Client: The target is the enamine deaminase RidA from Bacillales.

Target sequence: MKKINPDTLTSIVTSLISQIVVAPVSQLAFISGQVALNEKGELIGEGDYGLQAKQVFTNVKLALEAIATGPENIVQMKIHVVNHKPELVDSIFRAGFEVFGDQWPLTASTFIGVQALGFEEWLVEVDAIVAISH

Starting nanobody: QVQLVESGGGVVQAGGSLRLSCAASGSGFDLFLVAWYRQAPGNVRRLVAAILAKSGGTNYEDSVRGRFTISRDNAENTVSLQMNSLKPEDTAIYYCNVVYIDLRRGLLTESWGQGTQVTVSS

Backbone model:
């Protein structure tokens, strides 16, 4: 898997993402948007963006484990934040750093604010595209 | 405008330690992210470690994890990279990168240090 950050594109966030990811693939896995629900369907971190983000990234990690792969094989993530304000970026990435520990993937990423998610209490949603190579 | 002063580079034998420092000076800015990058001869510049300015969350490149520690000093505006168990492959020019919000302009901005040489001899 190649991570390419050409000089013709900004480097300002390349410590958090990669501008381009090129993956050799035999299969693609698509992880549905994860929200801050645990395995019992309970909301974790009501009203708290950081705690919800931590559960969201935990769910992404669990999805990777279910297909016997790791965060190093994520090609793309899309991060959706309800009523986003710039000060939330730090807490969202902190949550990801904590969950993935020493393996935060520099992926082709989208980070956007949204008006709402599927239900009112959900504040953070992350989906991912994963490359599986033989 | 944020000005960066890097220090702490030098020559050390394999297994030794160095501490790099990056001091940010100026006014009217909020730090968002500080990172160290390195560039070995003939290679592209690569991320080594990053620290989120508000939360203190850290991330490390795989080959340095457990050996290098990025930290922010309580004195503020100084970020350090403690490099332990150094190997010859750690030889590179190390660059501090600071991403901040320029409060007067309301713009996300970055600054790069001039680079400091680290040489690890076998």
């Amino acid at each position: 898997m190649k991570k390419i950050n050409p000089d013709t594109l900004t480097s300002i966030v390349t410590s958090l993402i990669s501008q381009i990811v090129v993956a050799p693939v035999s299969q693609l896995a698509f992880i549905s948007g994860q929200v801050a629900l645990n395995e019992k369907g309970e909301l974790i971190g009501e009203g708290d963006y950081g705690l919800q983000a931590k559960q969201v990234f935990t769910n992404v990690k669990l999805a990777l484990e279910a297909i016997a792969t790791g965060p190093e094989n994520i090609v793309q993530m899309k991060i959706h934040v309800v009523n986003h304000k710039p000060e939330l970026v730090d807490s969202i990435f902190r949550a990801g750093f904590e969950v993935f520990g020493d393996q935060w993937p520099l992926t082709a990423s989208t980070f956007i604010g949204v008006q709402a998610l599927g239900f009112e209490e959900w504040l953070v949603e992350v989906d991912a595209i994963v490359a599986i190579s033989h | 405008q944020v000005q960066l002063v890097e220090s702490g580079g030098g020559v050390v034998q394999a297994g030794g330690s160095l501490r790099l420092s990056c001091a940010a000076s100026g006014s009217g800015f909020d730090l968002f992210l500080v990172a160290w990058y390195r560039q070995a001869p003939g290679n592209v510049r690569r991320l080594v470690a990053a620290i989120l300015a508000k939360s203190g969350g850290t991330n490390y490149e795989d080959s340095v994890r457990g050996r290098f520690t990025i930290s922010r000093d309580n004195a503020e505006n100084t970020v350090s990279l403690q490099m332990n168990s150094l190997k010859p492959e750690d030889t590179a020019i190390y660059y501090c990168n600071v991403v901040y919000i320029d409060l007067r302009r309301g713009l996300l901005t970055e600054s790069w240090g001039q680079g400091t040489q680290v040489t690890v001899s076998s």

All structures and outcomes here are computed predictions, untested by experiment.

What does F32→H/V99→F do to the binder, numbering sequentially along each chain?

Consultant: F32 in CDR1 rests against the target's L16 and V89, and V99 in CDR3 against its I12. Predicted affinity falls sharply, and no reliable binding pose emerges. Polar histidine may suit that greasy patch poorly, or phenylalanine may crowd I12.

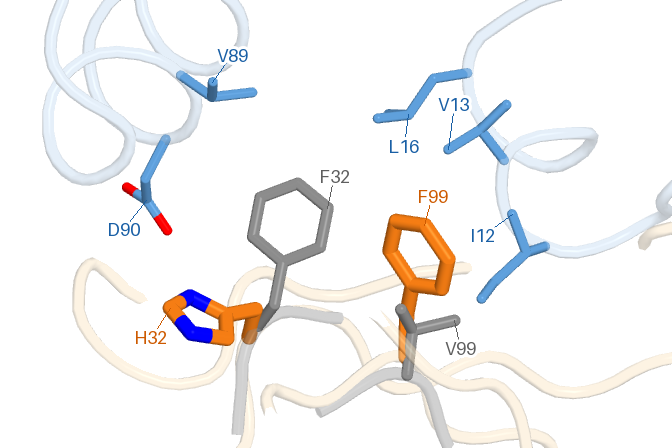
F32→H/V99→F laid onto the parent pose, with old side chains gray, new ones orange, and target I12, L16 and V89 blue. Each close-up shows one of several predicted models, with close polar atoms joined by dashes; some don't hold up in repeat predictions, and the text doesn't count them.

Client: What about A50→V/N59→Y in CDR2?

Consultant: A50 grazes target S15, while N59 lies against target F97 and W104. The pair is predicted to improve binding and enters the parent sequence. Y59 keeps both aromatic neighbours and adds a hydrogen bond to the S15 backbone, though binder Y37 loses its bond to target T14. V50 still only grazes S15. Tyrosine's ring and longer reach plausibly help, but this round cannot separate the changes.

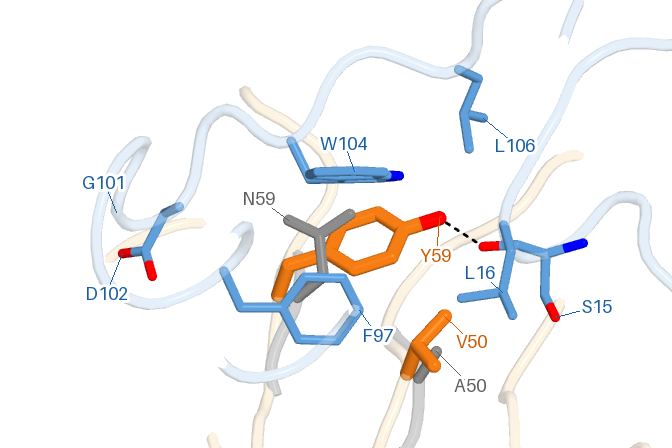
A50→V/N59→Y with target S15, F97 and W104.

Client: And L108→G/T109→P in CDR3?

Consultant: L108 sits against target I12, which T109 only brushes. This is expected to be a much weaker binder. Both new residues skim I12, and binder E110 loses its packing there, although L107 moves in. Removing leucine's hydrophobic cover or bending the loop could be responsible.

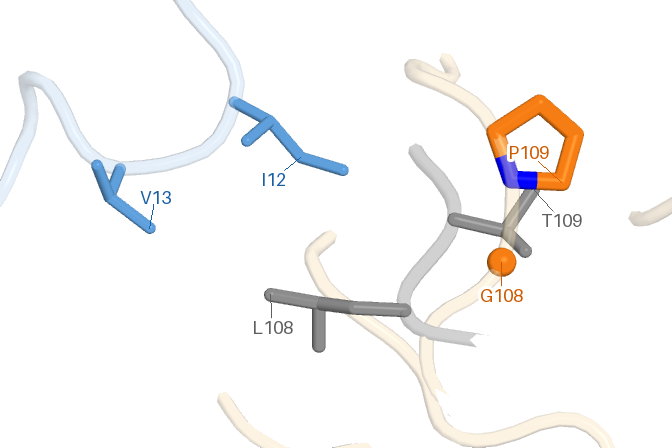
L108→G/T109→P with target I12 and V13.

Client: How does L108→Y fare?

Consultant: It replaces the same leucine on target I12, and predicted affinity falls. The tyrosine lies against target P86 instead, suggesting that the larger ring fits poorly at I12 and its new contact does not compensate.

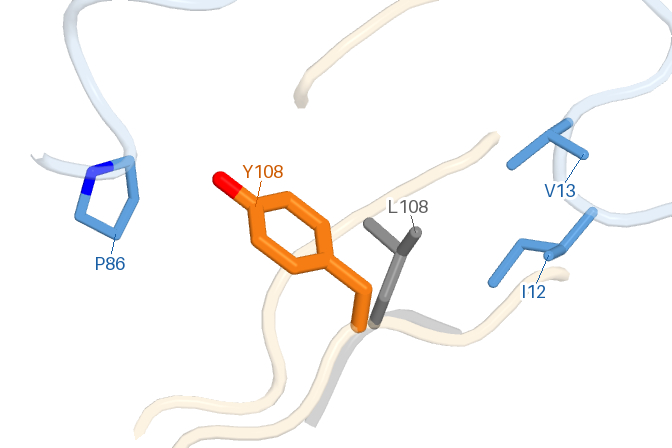
L108→Y with target I12, V13 and P86.

Client: What happens with G57→D?

Consultant: This CDR2 glycine lightly touches target R94 and F97. The change is predicted to impair binding severely, leaving no dependable pose. Although arginine could attract an aspartate, the spot may lack room for a side chain or need glycine's backbone freedom.

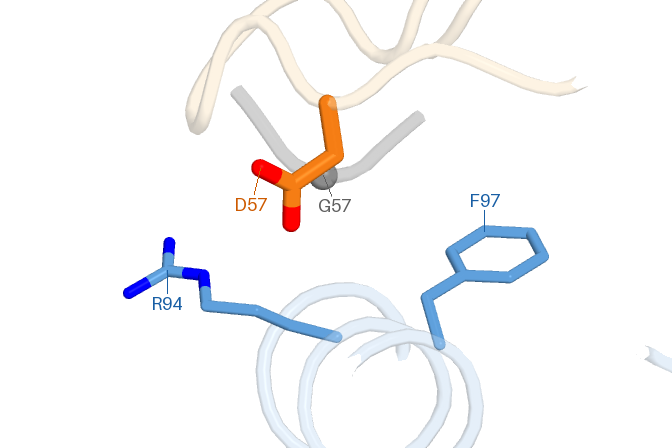
G57→D with target R94 and F97.

Client: And L33→T in CDR1?

Consultant: L33 nestles against target L16. Predicted affinity falls steeply. Threonine makes only glancing contact with target S15 and L16, so it is probably too short and polar to replace leucine, even though binder Y37 regains its bond to target T14.

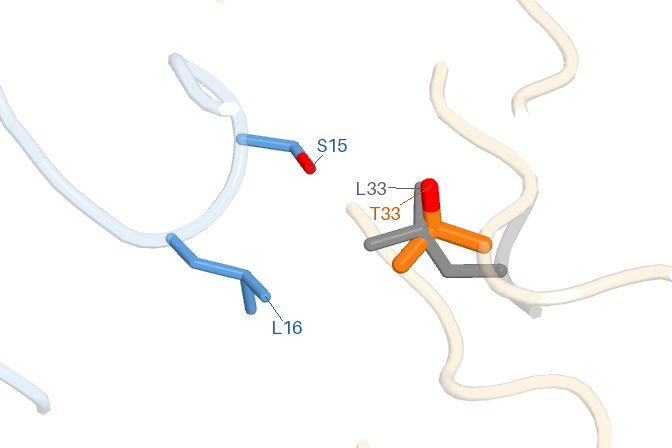
L33→T with target S15 and L16.

Client: What comes of S55→E/L108→M?

Consultant: S55 in CDR2 hydrogen-bonds to target D90 through its side chain, and to D90 and R94 through its backbone, while leaning on R94. L108 covers target I12. The variant is expected to bind far more weakly and cannot be placed with confidence. Glutamate might be repelled by D90, but methionine could contribute too.

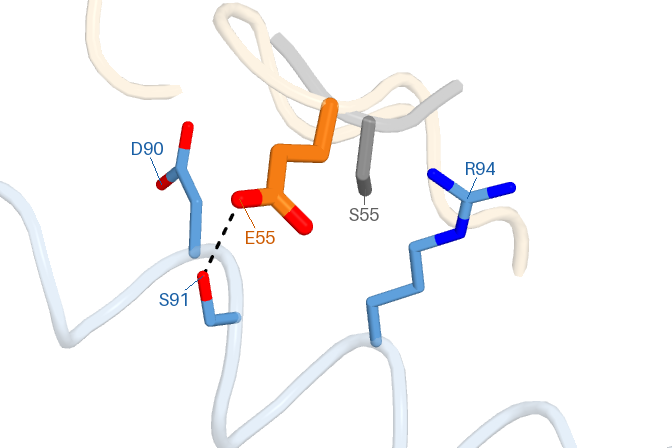
S55→E with target D90, S91 and R94.

Client: How about F32→Y/G57→S?

Consultant: F32 contacts target L16 and V89, and G57 skims target R94 and F97. Predicted affinity drops a long way. Y32 retains only V89. S57 now presses on R94, while binder L52 loses its packing there and S55 its backbone bond to that arginine. Serine may displace its neighbours, and tyrosine's hydroxyl may shift the ring off L16.

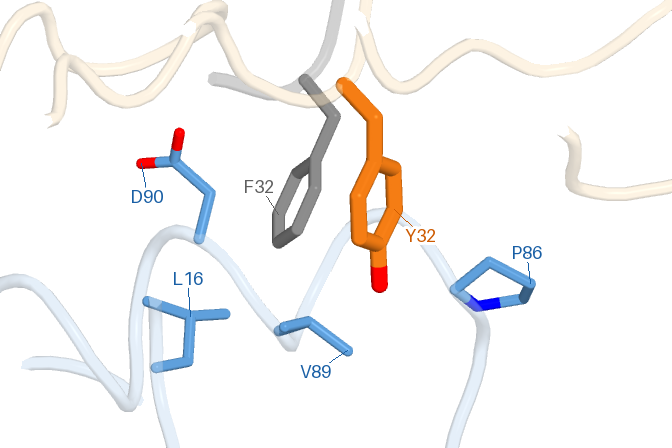
F32→Y with target L16, P86, V89 and D90.

Client: And F32→N/S55→M?

Consultant: These replace the ring on target L16 and V89 and the serine bonded to target D90 and R94. Binding is predicted to be greatly impaired, with no trustworthy pose to inspect. Giving up a hydrophobic contact and a small hydrogen-bond donor together is a plausible cause.

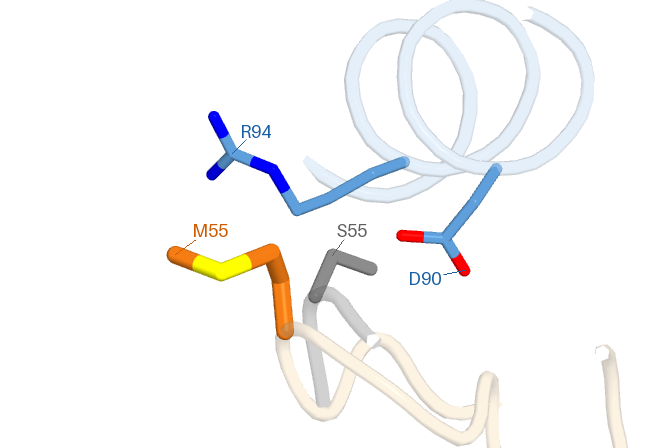
S55→M with target D90 and R94.

Client: What does G106→N/L107→G do?

Consultant: Neither CDR3 residue touches the target consistently. Predicted affinity rises, and both changes join the parent sequence. The new residues make no lasting contact either, and binder R65 loses a hydrogen bond to the backbone of target D102. The contacts do not explain the gain.

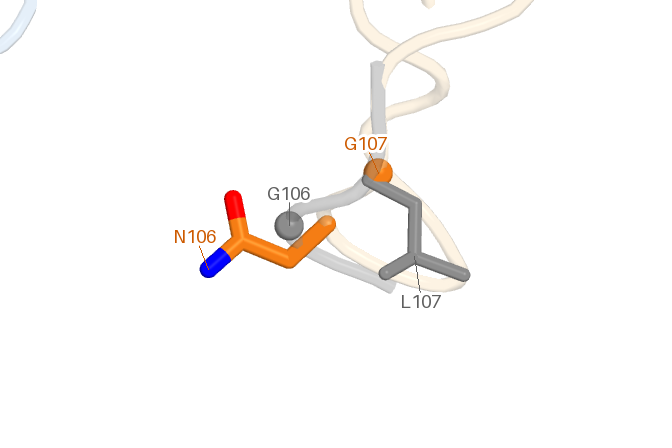
G106→N/L107→G, with no target residue close enough to draw.

Client: What about K54→N/E110→Y?

Consultant: K54 bonds through its backbone to target D90, while E110 hydrogen-bonds to target S11 and rests on I12. A much weaker binder is expected, and its placement is uncertain. Tyrosine may fail to reproduce the S11 bond, or asparagine may reshape CDR2.

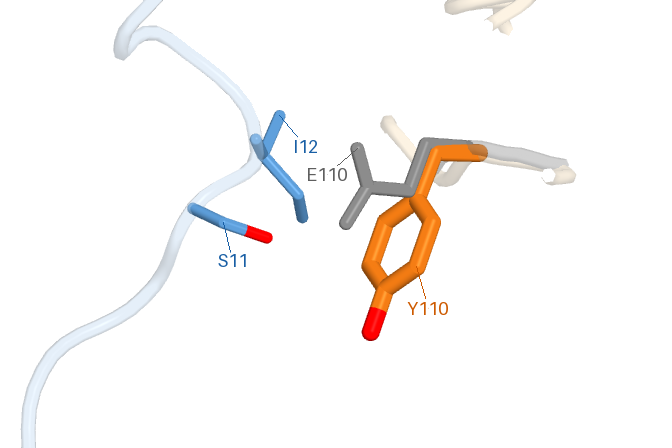
E110→Y laid onto the parent pose, with target S11 and I12.

Client: And F32→L/T58→K?

Consultant: F32 spans target L16 and V89, and T58 in CDR2 brushes target F97 and D102. This round is predicted to impair binding heavily. L32 keeps only V89, and K58 merely grazes target F97 and G101. Gains elsewhere, including binder Y59 against target L106, do not offset this. Losing L16 again suggests that phenylalanine fits especially well, though lysine may share the blame.

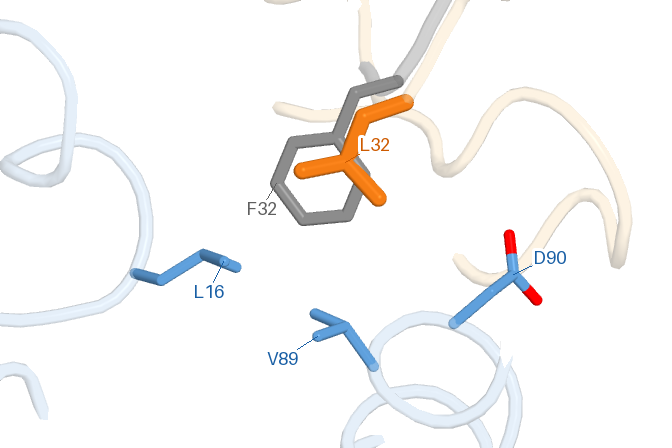
F32→L with target L16, V89 and D90.

Client: How does T58→H fare?

Consultant: The threonine has just those faint contacts with target F97 and D102. The variant is expected to be a stronger binder and becomes the parent sequence. H58 lies against D102 and hydrogen-bonds to it. A ring that can donate a hydrogen bond probably suits this acidic loop residue, outweighing the loss of binder S55's backbone bond to target R94.

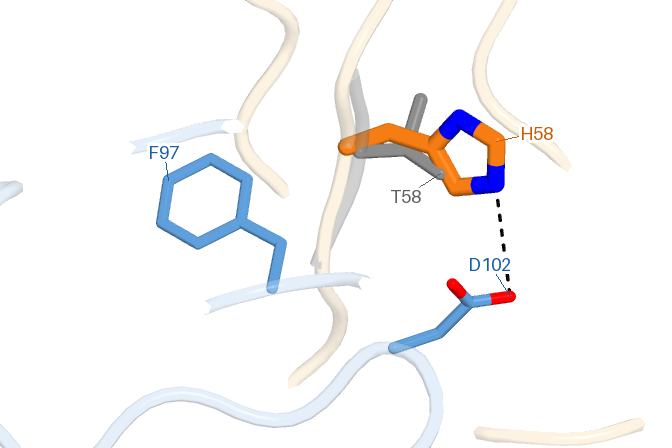
T58→H with target F97 and D102.

Client: What happens with V50→A/T109→A?

Consultant: V50 lightly touches target S15, as T109 does target I12. Predicted affinity falls. A50 has no stable contact, and A109 still brushes I12. Binder V99 takes over from L108 on I12, and Y37 gains a bond to the S15 backbone. The smaller side chains may let the interface settle less favorably, but neither change is isolated.

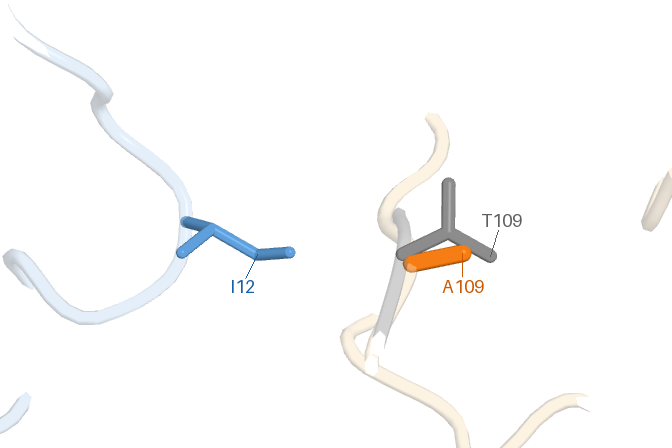
T109→A with target I12.

Client: And Y59→I?

Consultant: In the current parent sequence, Y59 bonds to the backbone of target S15 and lies against F97, D102, Q103 and W104. Predicted affinity falls sharply. Isoleucine keeps only F97 and W104. Binder H58 and Y60 also lose their hydrogen bonds to D102, although R65 gains a salt bridge to it. Tyrosine appears to link two target loops while positioning its own neighbours.

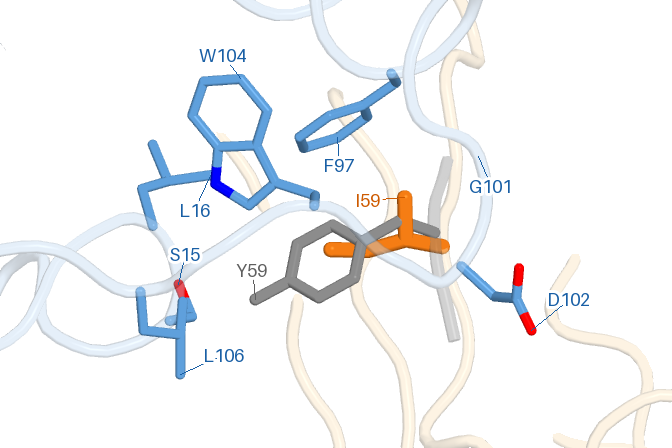
Y59→I with target S15, F97, D102 and W104.

Client: Which design comes out best?

Consultant: The one carrying A50→V/T58→H/N59→Y/G106→N/L107→G. It is predicted to bind far more strongly than the starting nanobody, with a confidently modelled interface.

Its sequence: QVQLVESGGGVVQAGGSLRLSCAASGSGFDLFLVAWYRQAPGNVRRLVAVILAKSGGHYYEDSVRGRFTISRDNAENTVSLQMNSLKPEDTAIYYCNVVYIDLRRNGLTESWGQGTQVTVSS

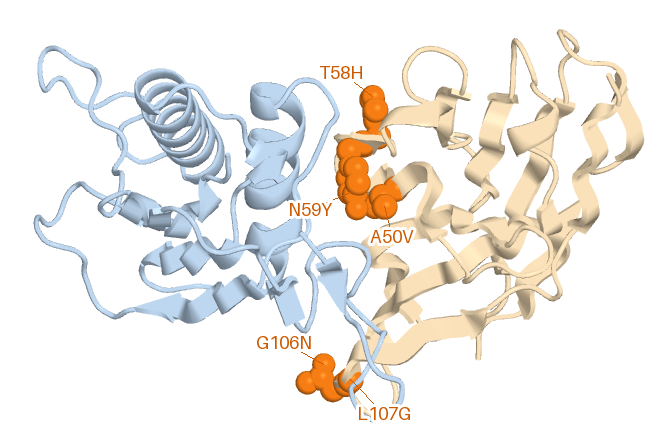
The final complex, with the target pale blue, the binder pale orange and side chains that differ from the start as orange spheres.

Client: So what does this target want from a binder?

Consultant: The predictions favor hydrophobic cover bordered by well-placed hydrogen bonds. In CDR2, they favor tyrosine at 59, with its ring on target F97 and W104 and a bond to the S15 backbone, and histidine at 58 facing target D102. Framework Y60, D62 and R65 extend that contact along target D102 and Q103.

On the target helix, binder L52 supplies a hydrophobic side chain against D90, F93, R94 and F97, while the binder's small, polar S55 and the backbone of K54 bond to D90.

In CDR1, leucine at 33 is favored against target L16, and phenylalanine at 32 across target L16 and V89. In CDR3, leucine at 108 covers target I12 and glutamate at 110 bonds to target S11. The preferences at 32, 55 and 110 are less certain, because they rest on paired changes.

The predictions argue against a short polar residue at 33, a bulky ring at 108, an aliphatic replacement at 59, and adding a side chain, particularly aspartate, to the glycine at 57.